Researcher: The binder covers a largely hydrophobic helix of the target, a DUF4307 domain-containing protein from Actinomycetes, and continues across the neighboring strands and loops.

The target sequence is MPAENDQFDFNDRYGITPARGWVKYAAGFAIVGGAWLLWAGLHQANPALRYELISFSNEDPRNPEIRFLVQRADGTQEVQCTLVARDYEKNVVGQIDITIAAGKSYLEPRYIVPTRADAVNVGISRCRTLP

The starting minibinder, 90 residues long, is SDEINREVDREHEKYVKIMRKIMEKIKKLVRKILRKIVKLLGGNKAFKKLAELMEKQFNIQLEQMYYKFMNELRQELNFIIIKRIKEANQ

Co-folded model of the target and the binder:
């Protein structure tokens, strides 16, 4: 009576048929990609923005000057940058937020960051576009 | 002083070159993966457009992370070099 064993196959009944496998992957791709893009669309407050330090001057440690570049893809949005001056022990001794008005897509602004103690370093903490 | 700033700039530029190469390789890899996924899904026009939008958004976010990281790294390099010079003068 050997034929009965060949027809009983739990693995076939629990086996994954390839005919429907790709539909699951297509649906997953569309849902994950769509959700991510929806999140990104709501988060679009930071489009392509380049900012880098050019130089800083420490001739007056209480009023160090920072010079940096800002490049934005679209000059219609304002850019806000946080500039931070620190002492030798990395304590923040000065901080300002500056706003760059809509206009040119490329700028090399400079600012003085007043401090309450001698600063050894001035840098850019972050820049972002404003909605 | 000027010597510290030049040394920081040299070290930072080395990391800029390395990170830019890594980022371009990542962007290319993501593009290849998305194109392969679209082909495996039958090359549908809607999936091609979705993949293009995903690639664009990924590249924007990758660039934003790069600038944040590299500006933080520049400040850390400045402190490391200042500390090293102060210890050498003792």
């Amino acid at each position: 009576m050997p034929a009965e064993n060949d027809q009983f196959d739990f693995n076939d009944r629990y086996g994954i048929t390839p005919a429907r496998g790709w539909v699951k992957y297509a649906a997953g791709f569309a849902i994950v990609g769509g959700a991510w893009l929806l999140w990104a669309g709501l988060h679009q407050a930071n489009p392509a923005l380049r900012y880098e330090l050019i130089s800083f001057s420490n001739e007056d440690p209480r009023n160090p000057e920072i010079r940096f570049l800002v490049q934005r893809a679209d000059g219609t949005q304002e850019v806000q940058c946080t500039l931070v001056a620190r002492d030798y022990e990395k304590n923040v001794v000065g901080q300002i937020d500056i706003t760059i008005a809509a206009g040119k897509s490329y700028l090399e602004p400079r600012y003085i960051v007043p401090t309450r103690a001698d600063a050894v370093n001035v840098g850019i903490s972050r820049c972002r576009t404003l909605p | 002083s000027d010597e510290i700033n030049r040394e920081v700039d040299r070290e930072h530029e080395k990391y800029v070159k390395i990170m830019r190469k890594i980022m371009e390789k990542i962007k290319k890899l993501v593009r290849k993966i998305l194109r392969k996924i679209v082909k495996l899904l039958g090359g549908n026009k809607a999936f091609k457009k979705l993949a293009e939008l995903m690639e664009k958004q990924f590249n924007i976010q990758l660039e934003q992370m790069y600038y944040k990281f590299m500006n933080e790294l520049r400040q850390e390099l400045n402190f490391i070099i200042i500390k090293r010079i102060k210890e050498a003068n003792q």

How do they fit together?

Modeller: Both binder helices meet the target helix around its Phe29, and binder helix 2 runs on to the loop holding target Tyr88 and Lys90. These structures are computed, and every effect on binding comes from a calculated score rather than an experiment.

Researcher: What does Ile82Met, late in binder helix 2, do?

Modeller: It is predicted to bind more weakly than the start. Isoleucine rests against target Tyr88, whereas the mutant cannot be placed reliably on the target. A flexible methionine may fit there less well.

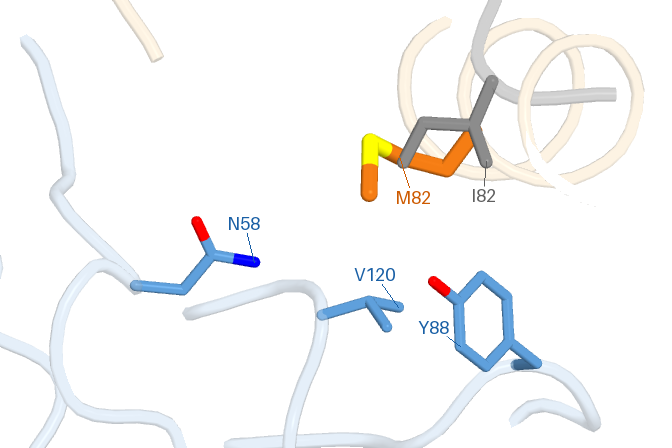
Ile82Met near target Asn58, Tyr88 and Val120, with the old side chain gray, the new one orange and target residues blue. The close-ups each come from a single predicted structure, whose polar contacts are dashed; only those that persist from model to model count as bonds in the text.

Researcher: And Glu76Trp, on the same helix?

Modeller: The calculation disfavors it. Glutamate forms a salt bridge with target Lys90, which tryptophan cannot supply. That loss is a plausible cause, though the mutant's binding arrangement is uncertain.

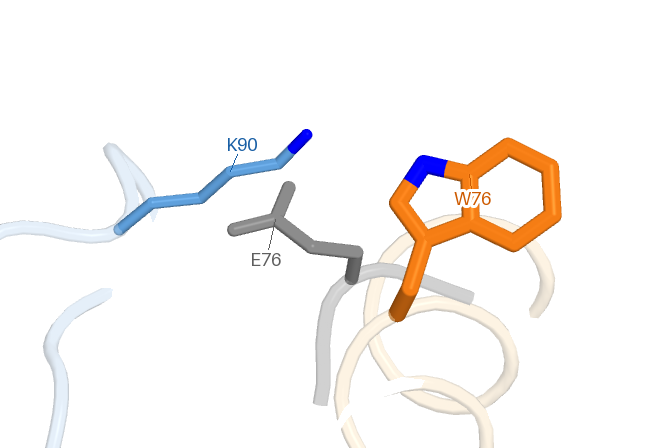
Glu76Trp beside target Lys90.

Researcher: What about nearby Asn78Gln?

Modeller: It comes out far ahead in the prediction and becomes the current lead. Glutamine keeps the hydrogen bond to target Asn121 and adds packing against that residue and Phe56, probably through its extra reach. On binder helix 1, Ile4 now meets target Phe56, while Asn5 touches target Ser55 and hydrogen-bonds to the Phe56 backbone.

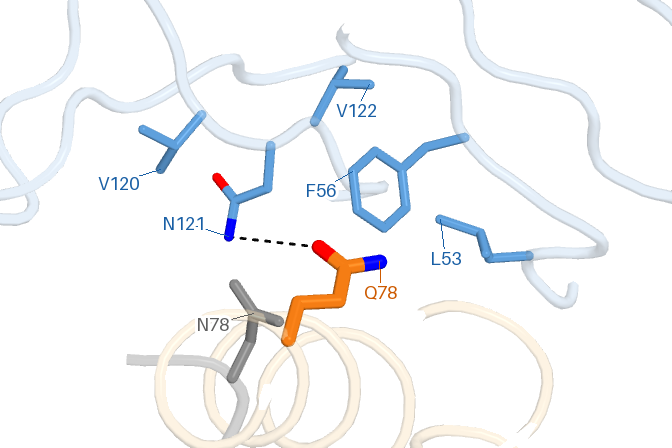
Asn78Gln among target Phe56, Asn121 and Val122.

Researcher: With Gln78 in place, how does Met54Ile in helix 2 fare?

Modeller: It scores about level, so methionine stays. Both hydrophobic side chains lie against target Phe29, Gly33, Trp36 and Leu37. Binder Leu40 loses target Trp22, and binder Gln75 loses its backbone hydrogen bond to target Asn121, at no evident cost.

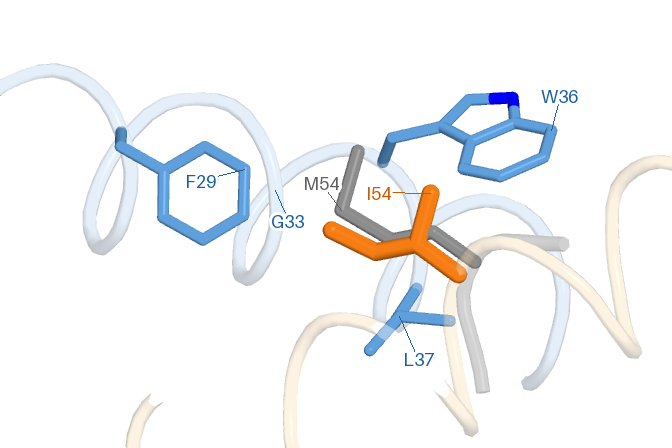
Met54Ile against target Phe29, Gly33, Trp36 and Leu37.

Researcher: And Asp9Glu, in helix 1?

Modeller: That mutant is inferior by the score. Aspartate grazes target Ile54, while glutamate finds no lasting partner. The same Leu40 and Gln75 contacts disappear as with Met54Ile, so they do not readily explain the drop.

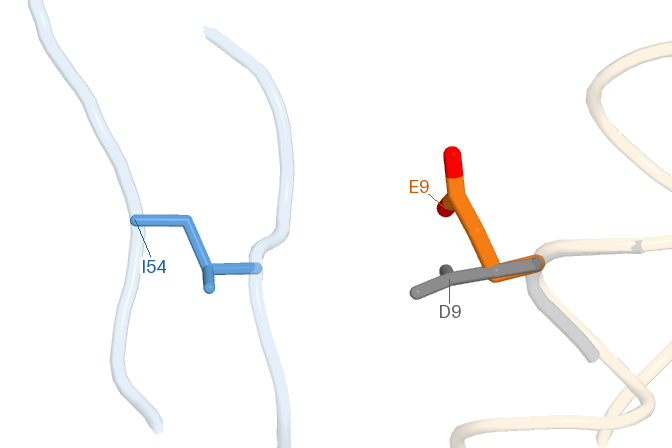
Asp9Glu near target Ile54.

Researcher: What does the charge reversal Lys68Glu do in helix 2?

Modeller: Predicted binding is far weaker. The backbone hydrogen bond from Lys68 to target Tyr51 goes, and glutamate only brushes Tyr51 and Arg126. Binder Asn71 loses target Ile124, binder Leu40 loses target Trp22, and binder Gln75 switches its hydrogen bond from the target's Val84 backbone to that of Ile124. This suggests the helix sits differently on the strands.

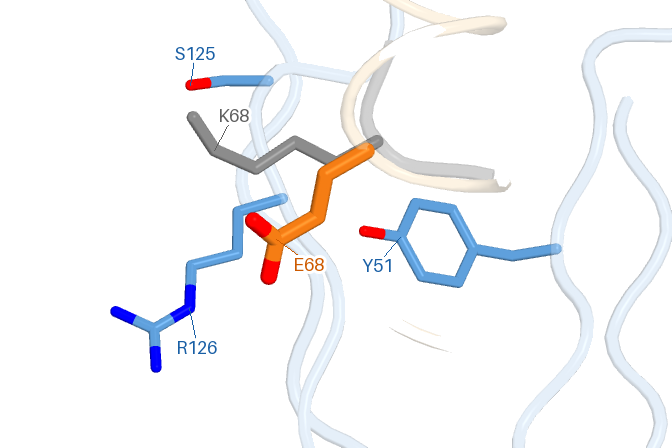
Lys68Glu with target Tyr51, Ser125 and Arg126.

Researcher: How about Ile37Phe, in helix 1?

Modeller: The prediction hardly moves, and the mutation is left out. Either residue contacts target Phe29, although binder Leu40 loses target Trp22 in the mutant.

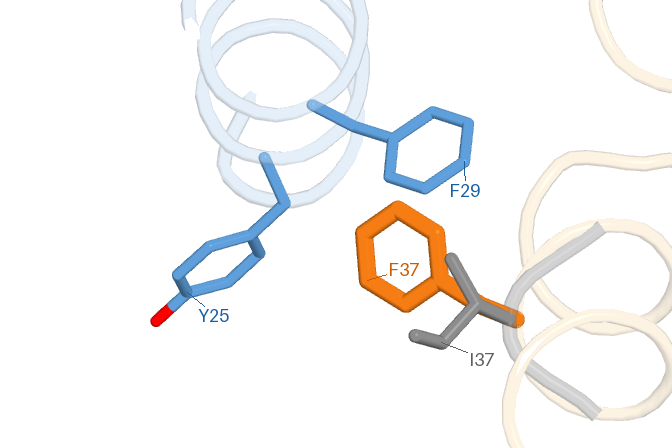
Ile37Phe beside target Tyr25 and Phe29.

Researcher: And Phe79Asp, in helix 2?

Modeller: It is predicted to bind more tightly and joins Gln78 in the current lead. Phenylalanine lies against target Arg86, Lys90, Val120 and Asn121. Aspartate still touches Lys90, but forms a salt bridge with Arg86 and a hydrogen bond to Asn121, so a carboxylate seems to suit this basic patch better.

Its neighbors adjust too. Binder Gln75 trades a hydrogen bond to target Asn121 for packing against Arg86 and Gly123. Binder Gln78 trades its packing against Asn121 for a hydrogen bond to the target's Val122 backbone.

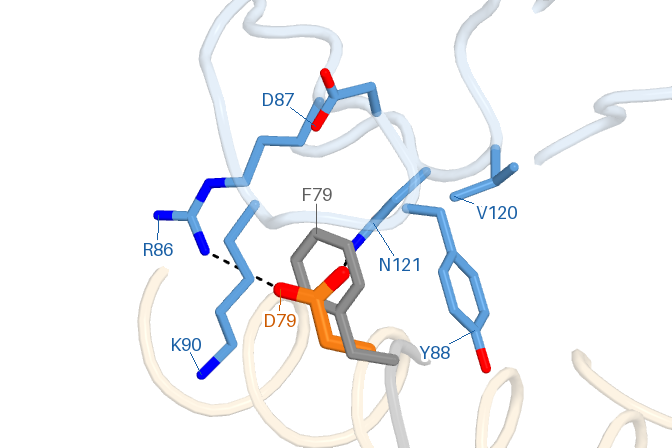
Phe79Asp among target Arg86, Lys90, Val120 and Asn121.

Researcher: On top of Asn78Gln/Phe79Asp, what does Glu72Ile do?

Modeller: It makes little difference to the score and is not kept. Charged or hydrophobic, this helix 2 residue only skims target Ile124 and Ser125. Binder Gln64 gains packing against target Asn46 without apparent benefit.

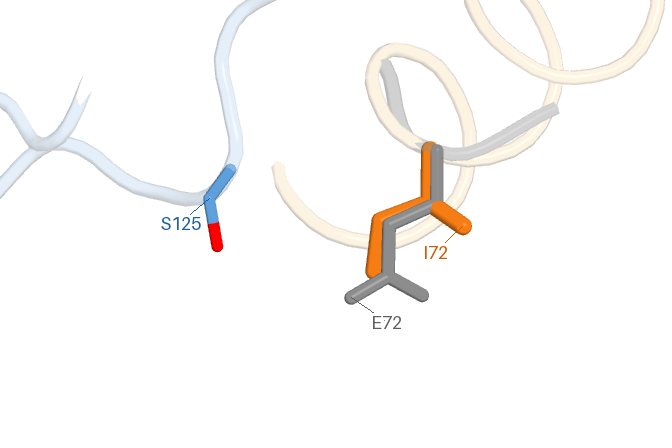
Glu72Ile near target Ser125.

Researcher: What about Ile82Ala?

Modeller: The calculation strongly disfavors it. In the current lead, isoleucine nestles against target Tyr88, Val120 and Asn121, but alanine yields no dependable model of the complex. Together with the methionine result, this suggests that both bulk and shape matter here.

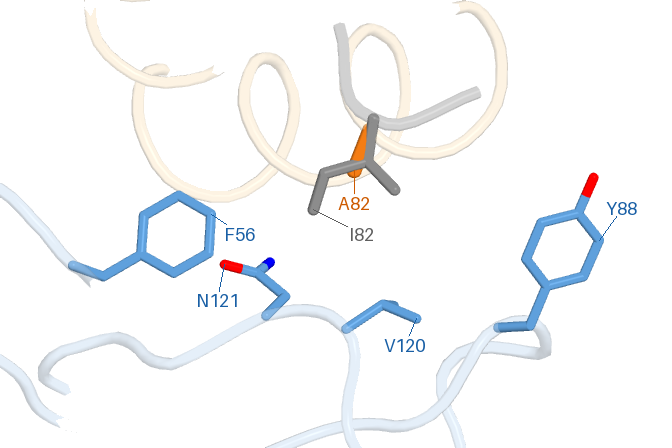
Ile82Ala with target Phe56, Tyr88, Val120 and Asn121.

Researcher: And Ile37Tyr, in helix 1?

Modeller: It roughly ties with the current lead in the prediction, so isoleucine remains. Tyrosine meets target Phe29 as isoleucine and phenylalanine do, and a ring appears to add nothing.

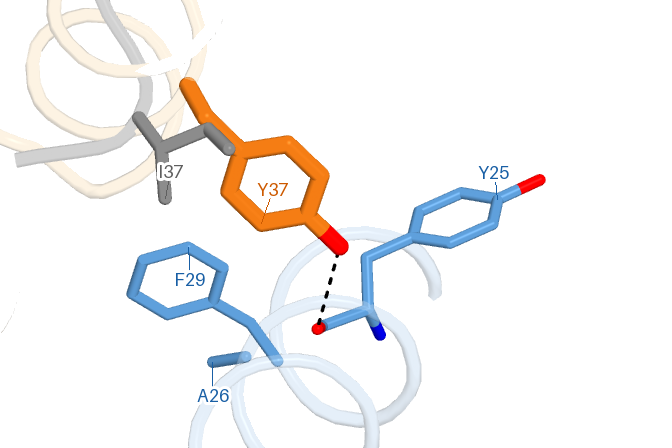
Ile37Tyr beside target Tyr25, Ala26 and Phe29.

Researcher: How does Gln57Asn in helix 2 compare?

Modeller: The score is essentially unchanged, and glutamine stays. Glutamine spans target Trp36, Leu37 and Ala40, while the shorter asparagine reaches only Leu37. Binder Gln61 also loses Trp36, so these contacts seem to contribute little.

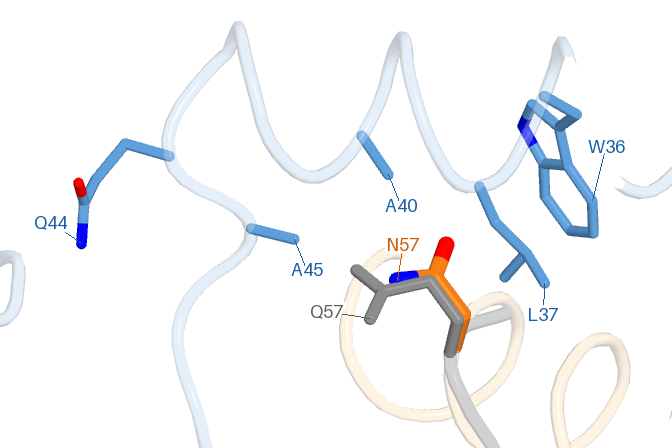
Gln57Asn near target Trp36, Leu37 and Ala40.

Researcher: What of Ile4Val, early in helix 1?

Modeller: It is neither favored nor disfavored, and is not adopted. The smaller valine still reaches target Phe56. Elsewhere, binder Gln64 gains a hydrogen bond to the backbone of target Leu49.

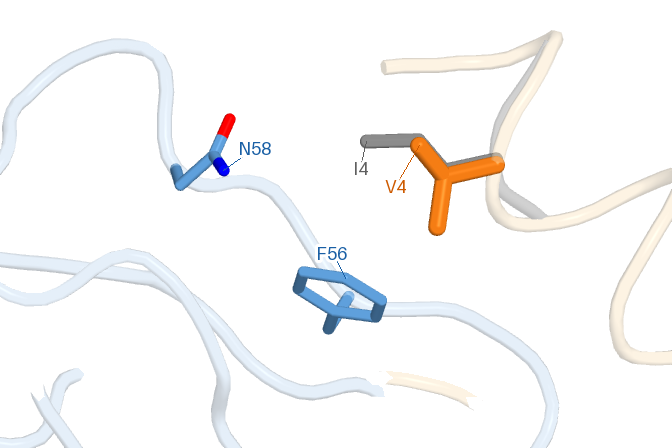
Ile4Val beside target Phe56 and Asn58.

Researcher: And Gln64Lys, midway along helix 2?

Modeller: It comes out about even, leaving the current lead in place. Glutamine lightly touches target Asn46 and Tyr51, and lysine only Asn46, so the position looks peripheral. Binder Ile82 picks up target Phe56 as binder Gln61 loses target Trp36.

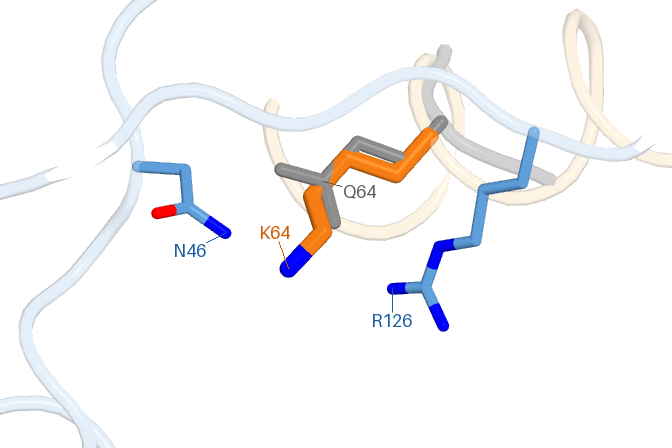
Gln64Lys with target Asn46 and Arg126.

Researcher: What happens with Lys86Arg, near the binder's C-terminus?

Modeller: Predicted binding is much the same, so lysine is retained. Both long, positively charged side chains lean on target Tyr88.

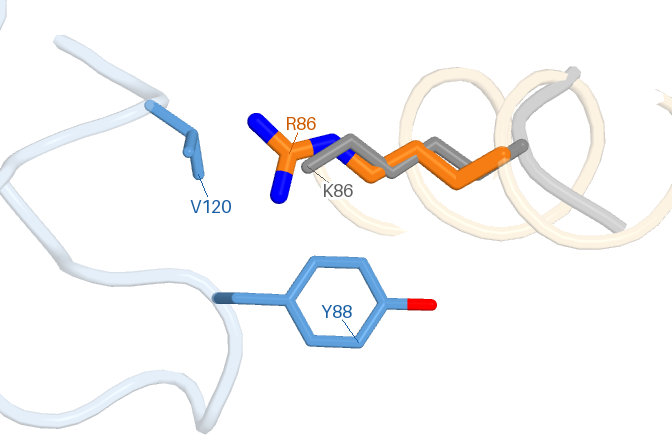
Lys86Arg near target Tyr88 and Val120.

Researcher: How about Asn71Ile, in helix 2?

Modeller: It falls far behind in the prediction. Asparagine hydrogen-bonds to the backbone of target Tyr51 and packs against Tyr51 and Ile124. Isoleucine keeps only the Tyr51 packing, so the missing amide is a likely cause.

Around it, binder Tyr67 loses target Tyr51, and binder Gln75 leaves target Val84 and Arg86 for the Ile124 backbone. A new hydrogen bond from binder Arg74 to the target's Ile54 backbone and contact between binder Ile82 and target Phe56 do not appear to compensate.

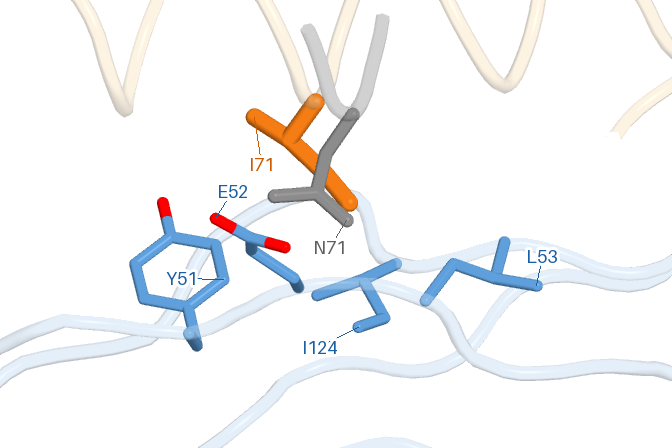
Asn71Ile among target Tyr51, Glu52, Leu53 and Ile124.

Researcher: And Leu41Gln, late in helix 1?

Modeller: The calculation rates it about equal, and leucine stays. Both residues touch target Ala26, so this spot seems to tolerate a polar side chain.

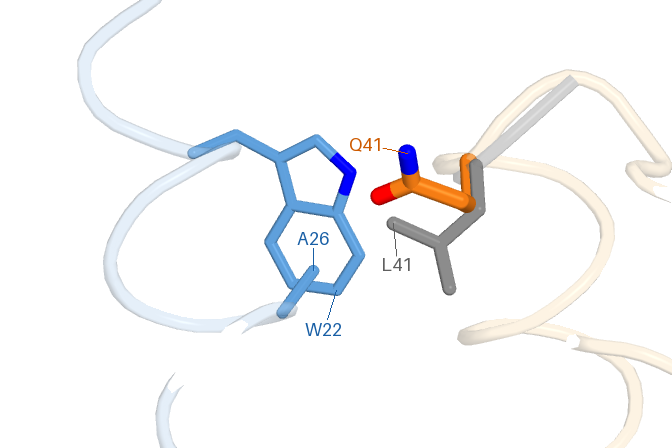
Leu41Gln beside target Trp22 and Ala26.

Researcher: Which design ranks highest overall?

Modeller: Asn78Gln/Phe79Asp, which is predicted to bind far more tightly than the start and has a confidently modelled interface.

Its sequence is SDEINREVDREHEKYVKIMRKIMEKIKKLVRKILRKIVKLLGGNKAFKKLAELMEKQFNIQLEQMYYKFMNELRQELQDIIIKRIKEANQ

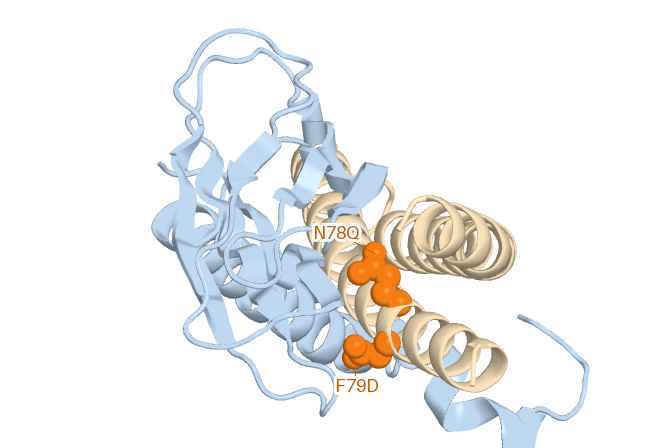
The whole final complex, with the target pale blue, the binder pale orange and the Asn78Gln/Phe79Asp side chains as orange spheres.

Researcher: What does this target want from a binder?

Modeller: The predictions favor a closely matched stretch of helix 2 over the target's strands and basic loop. They prefer binder Asn71 to hydrogen-bond with the target's Tyr51 backbone, and the longer amide of binder Gln78 to reach target Phe56, Asn121 and Val122. They also favor acidic residues at binder positions 76 and 79, facing target Arg86 and Lys90, and a branched, hydrophobic isoleucine at 82 against target Tyr88 and Val120.

Packing along the target helix is more forgiving, with no clear gain or loss from the mutations at binder positions 37, 41, 54 and 57. The calculations argue against glutamate at binder position 9 or 68, methionine or alanine at 82, and hydrophobic replacements that give up the hydrogen bond at 71 or the salt bridge at 76.